# Binder swaps against YjaB

The target is the putative N-acetyltransferase YjaB from Rhodobacterales.

Target sequence: MTFAALASAPSPARLWHLPHLAVILWRFTRETPWLPQVRTRREDLRTFFRVIRWGWVRVLKDGDGVVGFIVRDGRRIHALYVHPDQRGKGIGRALLAEAKAEVEALDLWVLEANTKAQAFYGANGFIECGRSPGYGNDENLPDILMVWTSEEGAAE

Starting minibinder: MSETVRRIIRNFIKQRALLLDELREFFEFVMKEEFREDLAEELRDYLGDEYSDEEIDEMVRQFLKQFKRFYIRIKEGETPEEFLEDFDEEDF

Folding the sequences together gives this model.
């Protein structure tokens, strides 16, 4: 993949990006048959509204559109999505690279069924550090704790 | 500001991923007073001191007007391409 996917740096999401984020998420949920629908569209929009206002969202843009975004609070990644038509172009890696530059460790929970996300995070230096049967998460599905630690942090 | 509104709506239309029911839920969400107030704050933060409060309020009004217009015309059976032809040629 060329450097064209990295022509712009990630930037803060603004409220006018909200429809772009919704399109990306809702394409993912429509295209993911193993994922139960546990939130309404209104709940998704309210969540985006909140996390944008909290400053947790960074977007990567290509001209007129958002091609990927990450939702992160400090070390915790809550979500990372790449527009389905823009996969394989290093967009997810670019979003992670910015996050890695700001903290010594990152962690997230990924559903066991989401093997693509597991492979993505593994290729980007995350390792499995725990599992849960998922009785308390919204989906009631098993999930995996994955952790990345910077070289400096790992030497400690 | 009108170019920002054009970009948002144009991108939304080009994606072709949004179903009519999803567009309805989004429209209902953005027309709430809470969203309008926060959009104005976001624009003030983004644009800095370049615009008065009255100018920011007008930008919000234009954004919501154009999105409402898009939604109504799609519900009435227009294609996104038909809307964009008028939208790209209009001043606002």

Every binding outcome here is judged from a predicted structure, so structures and outcomes alike are computed rather than measured.

## I8->T and D38->A

Problem: Binder I8, in helix 1, touches target W16, and binder D38, in helix 3, meets target F49 and R53. How do these swaps compare with the start?

Solution: They are predicted to boost binding greatly, and both are carried forward. The old contacts persist, and T8 adds a backbone hydrogen bond to target H20. Alanine may suit the neighboring aromatic ring better than a carboxylate does, though neither swap is tested alone.

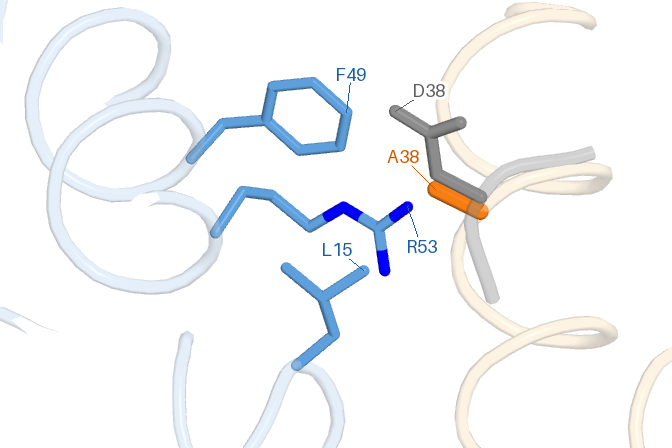
D38->A, with the old side chain gray, the new one orange, and target L15, F49 and R53 blue. In every panel, a dashed line is a polar contact in that particular model; the discussion ignores those that don't recur across predictions.

## E34->F

Problem: Binder E34, in helix 3, lies against target F49. What does an aromatic ring do here?

Solution: The swap is predicted to be harmless, but is not kept. The new ring only grazes F49, suggesting little stacking.

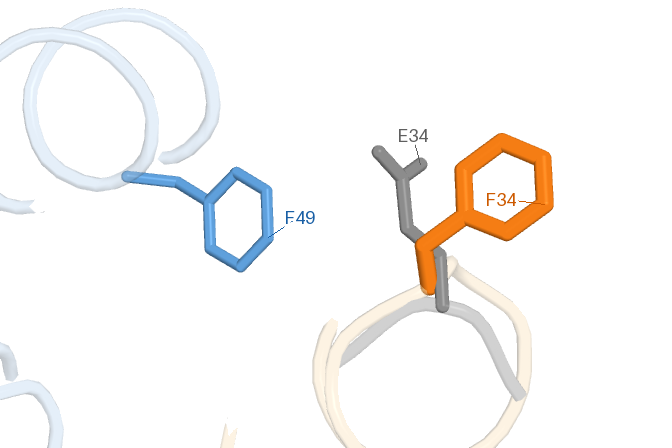
E34->F beside target F49.

## A17->W and E42->V

Problem: Binder A17, in helix 1, contacts target V23, R27 and R30. Binder E42, in helix 3, forms salt bridges with target R14 and R53 and a hydrogen bond to the L15 backbone. How does this candidate fare?

Solution: It comes out far behind in the prediction. W17 touches only target V23, and V42 meets target L15 and W16. Valine cannot reproduce glutamate's polar bonds, a likely cost, although W17 may contribute.

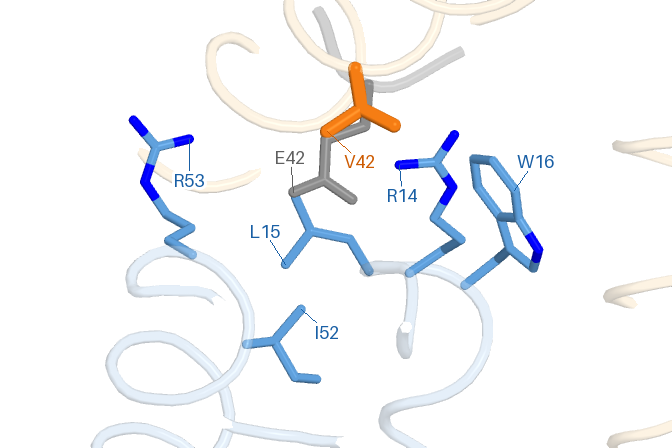
E42->V among target R14, L15, W16, I52 and R53.

## F12->P and F67->W

Problem: Binder F12, in helix 1, covers target P19 and V23, while binder F67, in helix 4, also reaches P19. What follows from swapping both?

Solution: The pair is expected to reduce affinity sharply. W67 still reaches P19, but P12 makes no lasting contact and the binder shifts. Proline removes the ring and may distort the helix, though its effect is not isolated.

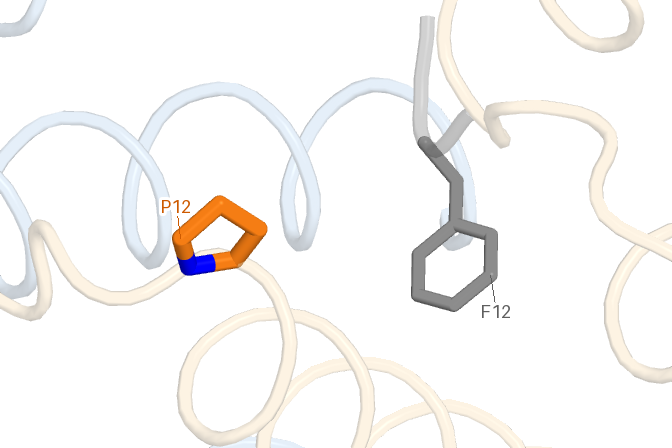
F12->P, with the old binder overlaid on the new pose and no target residue near enough to draw.

## L39->M

Problem: Binder L39, in helix 3, rests against target L15 and W16. Does flexible methionine make a difference?

Solution: Predicted binding hardly changes, and leucine stays. Methionine retains only the W16 contact, which may be enough.

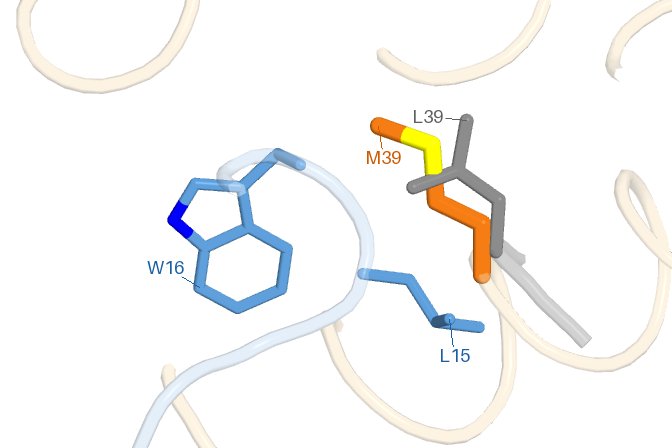
L39->M beside target L15 and W16.

## F29->Q

Problem: Binder F29, in helix 2, nestles among target L45, R46 and F49. How does glutamine compare?

Solution: It is predicted to diminish binding. Q29 reaches only L45, and its polar amide probably covers this largely nonpolar patch less well than a ring.

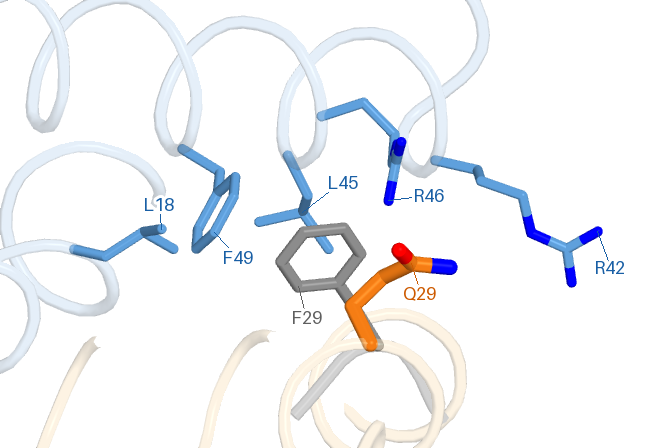
F29->Q among target L18, R42, L45, R46 and F49.

## F26->Q and Y46->L

Problem: Binder F26, in helix 2, contacts target L18, P19 and L45. Binder Y46, in helix 3, meets target W16. What happens when both rings are replaced?

Solution: This is predicted to be very harmful. The binder cannot be placed reliably, so its new contacts are unknown. A polar group facing nonpolar residues at position 26 is a plausible cause, but Y46->L could also matter.

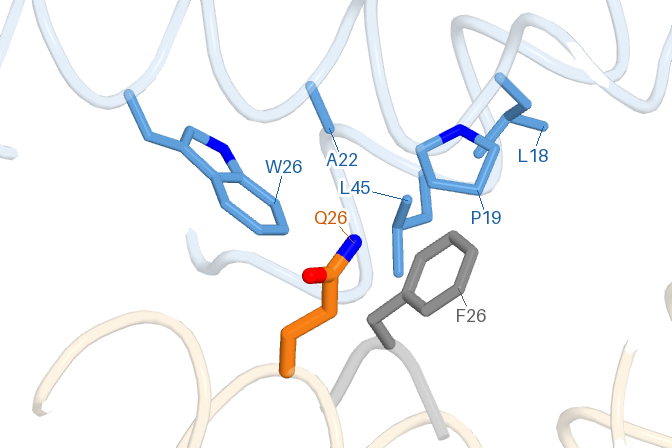
F26->Q with target L18, P19, A22, W26 and L45.

## A17->L

Problem: In helix 1, binder A17 touches target V23 and R27 and makes a backbone hydrogen bond to R30. What does leucine change?

Solution: The prediction is about level with the best design so far, which keeps alanine. L17 merely brushes R30, so alanine's contacts appear dispensable.

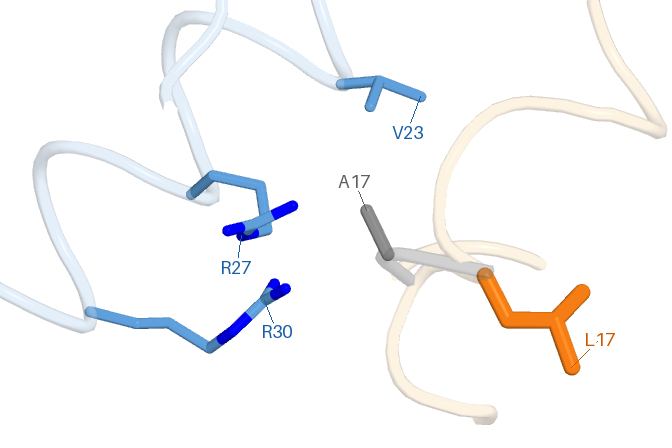
A17->L near target V23, R27 and R30.

## A17->Q and E42->V

Problem: Binder A17 faces target V23, R27 and R30, and binder E42 bonds to target R14, L15 and R53. How does valine fare when paired with glutamine?

Solution: A large loss of affinity is expected, and no reliable pose emerges. Both candidates carrying V42 fall far behind while position 17 tolerates leucine, which implicates the loss of glutamate without proving it.

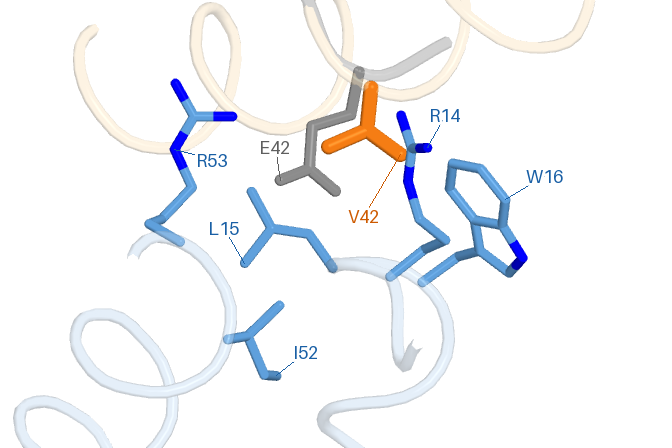
E42->V overlaid on the earlier pose, with target R14, L15, W16, I52 and R53.

## A38->W

Problem: Binder A38, in helix 3, sits against target F49 and R53. What does a much larger side chain do?

Solution: It is predicted to diminish binding greatly. W38 meets target R46 and F49 but leaves R53, and binder R7 loses its salt bridge to target D64. The bulk probably changes how the binder sits.

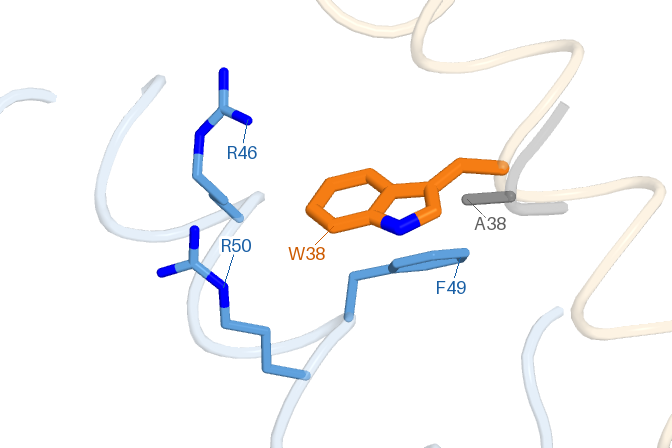
A38->W near target R46, F49 and R50, with the old binder overlaid on the new pose.

## E3->D

Problem: Binder E3, in helix 1, has no consistent target partner. Does shortening it matter?

Solution: The swap is neutral in the prediction and is set aside. D3 keeps the charge and likewise stays out of the interface.

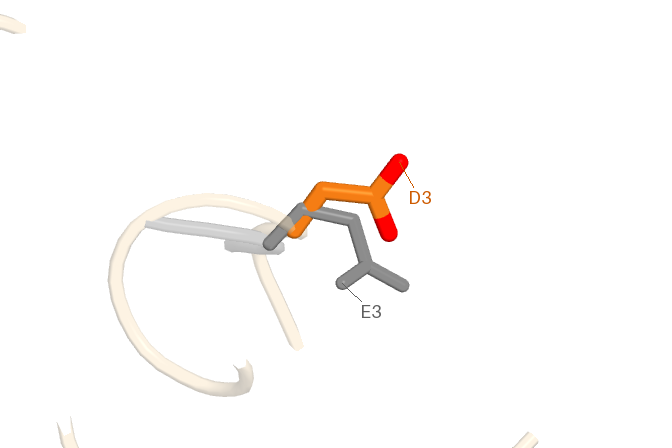
E3->D, with no target residue near enough to draw.

## F12->L

Problem: Binder F12 lies over target P19 and V23. How does a smaller hydrophobic residue serve in helix 1?

Solution: Leucine is expected to reduce affinity. It touches only P19, and binder T8 loses its contacts with target W16 and H20. Since leucine suits helices, the missing ring is the likely cause, consistent with the proline candidate.

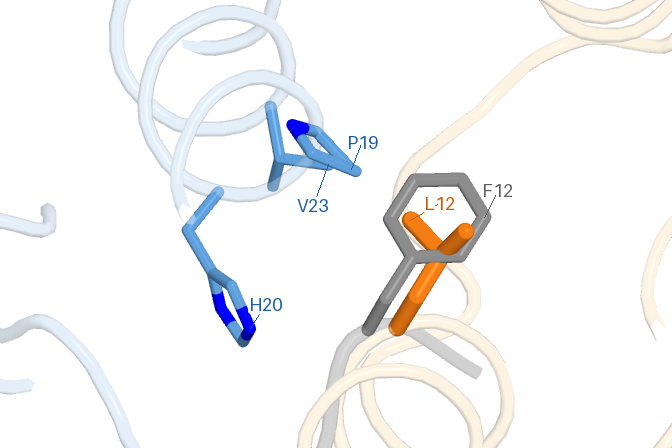
F12->L beside target P19, H20 and V23.

## L19->I and A38->D

Problem: Binder loop residue L19 touches target R30, and binder A38 touches target F49 and R53. What comes of isoleucine together with the original aspartate?

Solution: The candidate comes out behind in the prediction. I19 still touches R30, and D38 even adds a salt bridge to R53. Stripping water from a carboxylate beside F49 may cost more than the bridge returns, though isoleucine could share responsibility.

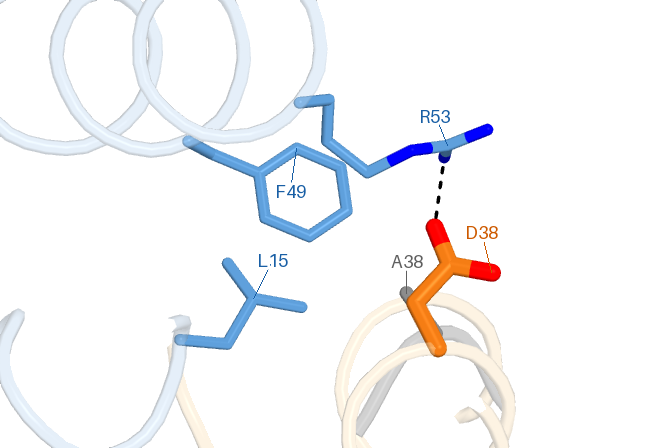
A38->D beside target L15, F49 and R53.

## L18->F

Problem: Binder L18, in helix 1, leans on target V23 and W26. How does phenylalanine compare?

Solution: It is predicted to be harmless, and leucine stays. F18 only skims target R30, and the contacts do not explain why this costs so little.

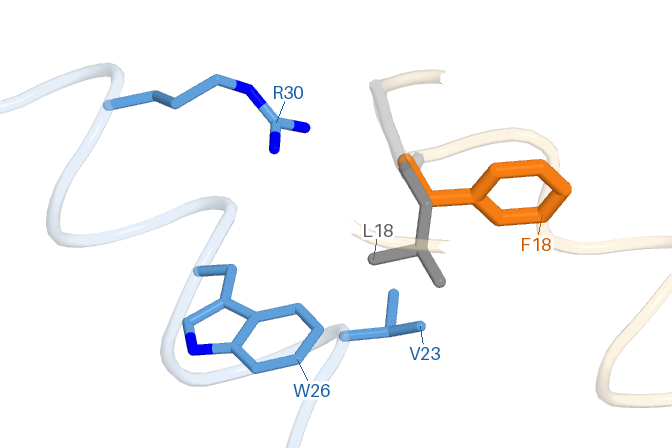
L18->F near target V23, W26 and R30.

## F26->I

Problem: Binder F26, in helix 2, meets target L18, P19 and L45. What does a branched aliphatic side chain do here?

Solution: The swap is predicted to be helpful and joins the best design so far. I26 contacts target P19 and W26, while binder F29 now reaches target L18. A smaller side chain that remains nonpolar may let its neighbors settle closer.

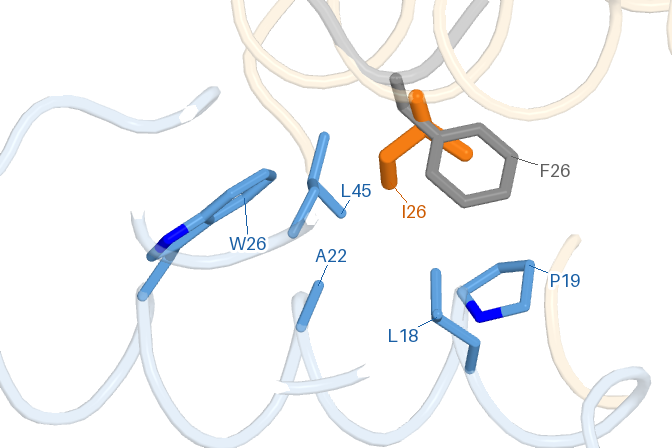
F26->I among target L18, P19, A22, W26 and L45.

## V30->F

Problem: Binder V30, in helix 2, just grazes target P19. Does a longer reach matter?

Solution: Expected affinity is about the same, so valine remains. F30 rests against P19, but binder F29 loses target L18, perhaps offsetting the gain.

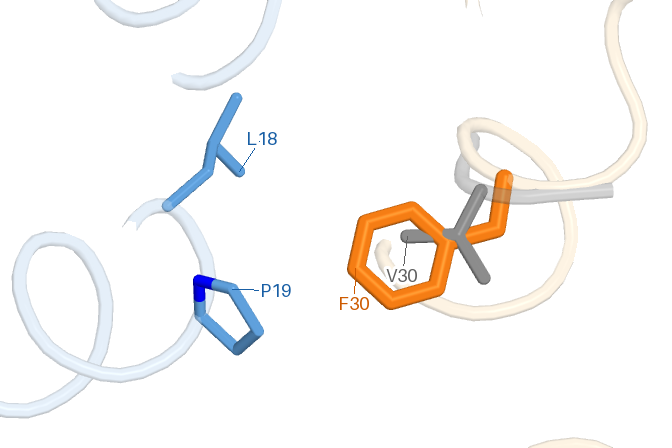
V30->F beside target L18 and P19.

## R16->S

Problem: Binder R16, in helix 1, makes no persistent target contact. What follows from a small, uncharged replacement?

Solution: Serine is expected to enhance affinity greatly and is kept. S16 only brushes target P19, but binder F12, Q15 and L19 gain contacts with target W16, P19 and A22, respectively. Some others go, including the hydrogen bond from binder A17 to target R30. Removing a long, positive side chain may let the helix sit better on this arginine-rich target.

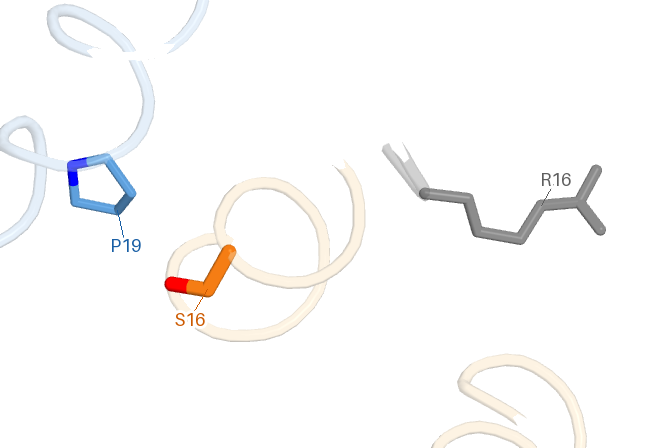
R16->S near target P19, with the old binder overlaid on the new pose.

## I8->T, R16->S, F26->I and D38->A

The best design overall carries these swaps and comes out far ahead of the start in the prediction.

Final sequence: MSETVRRTIRNFIKQSALLLDELREIFEFVMKEEFREALAEELRDYLGDEYSDEEIDEMVRQFLKQFKRFYIRIKEGETPEEFLEDFDEEDF

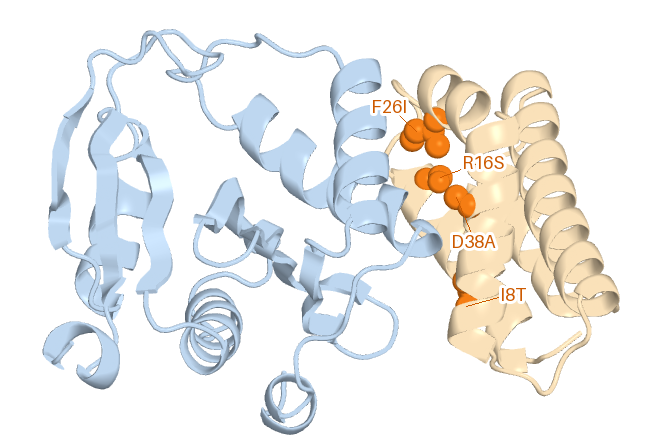
The final complex, with the target pale blue, the binder pale orange and side chains changed from the start as orange spheres.

Against YjaB, the predictions favor a nonpolar center edged with acidic residues. They prefer phenylalanine at binder position 12, against target W16 and P19, and at position 29, against target L18, L45, R46 and F49. Isoleucine is preferred at position 26, which finally rests on target L45.

Around that center, binder E22, E28, E34, E41, E42 and D45 pair with target arginines. Glutamate at 42 appears especially worth keeping, although it is only replaced in double swaps, whereas position 34 tolerates a ring.

The predictions also favor small residues at binder positions 16 and 38. They argue against bulk at 38, leucine at 12 and glutamine at 29 and, less certainly, against proline at 12, glutamine at 26 and aspartate at 38.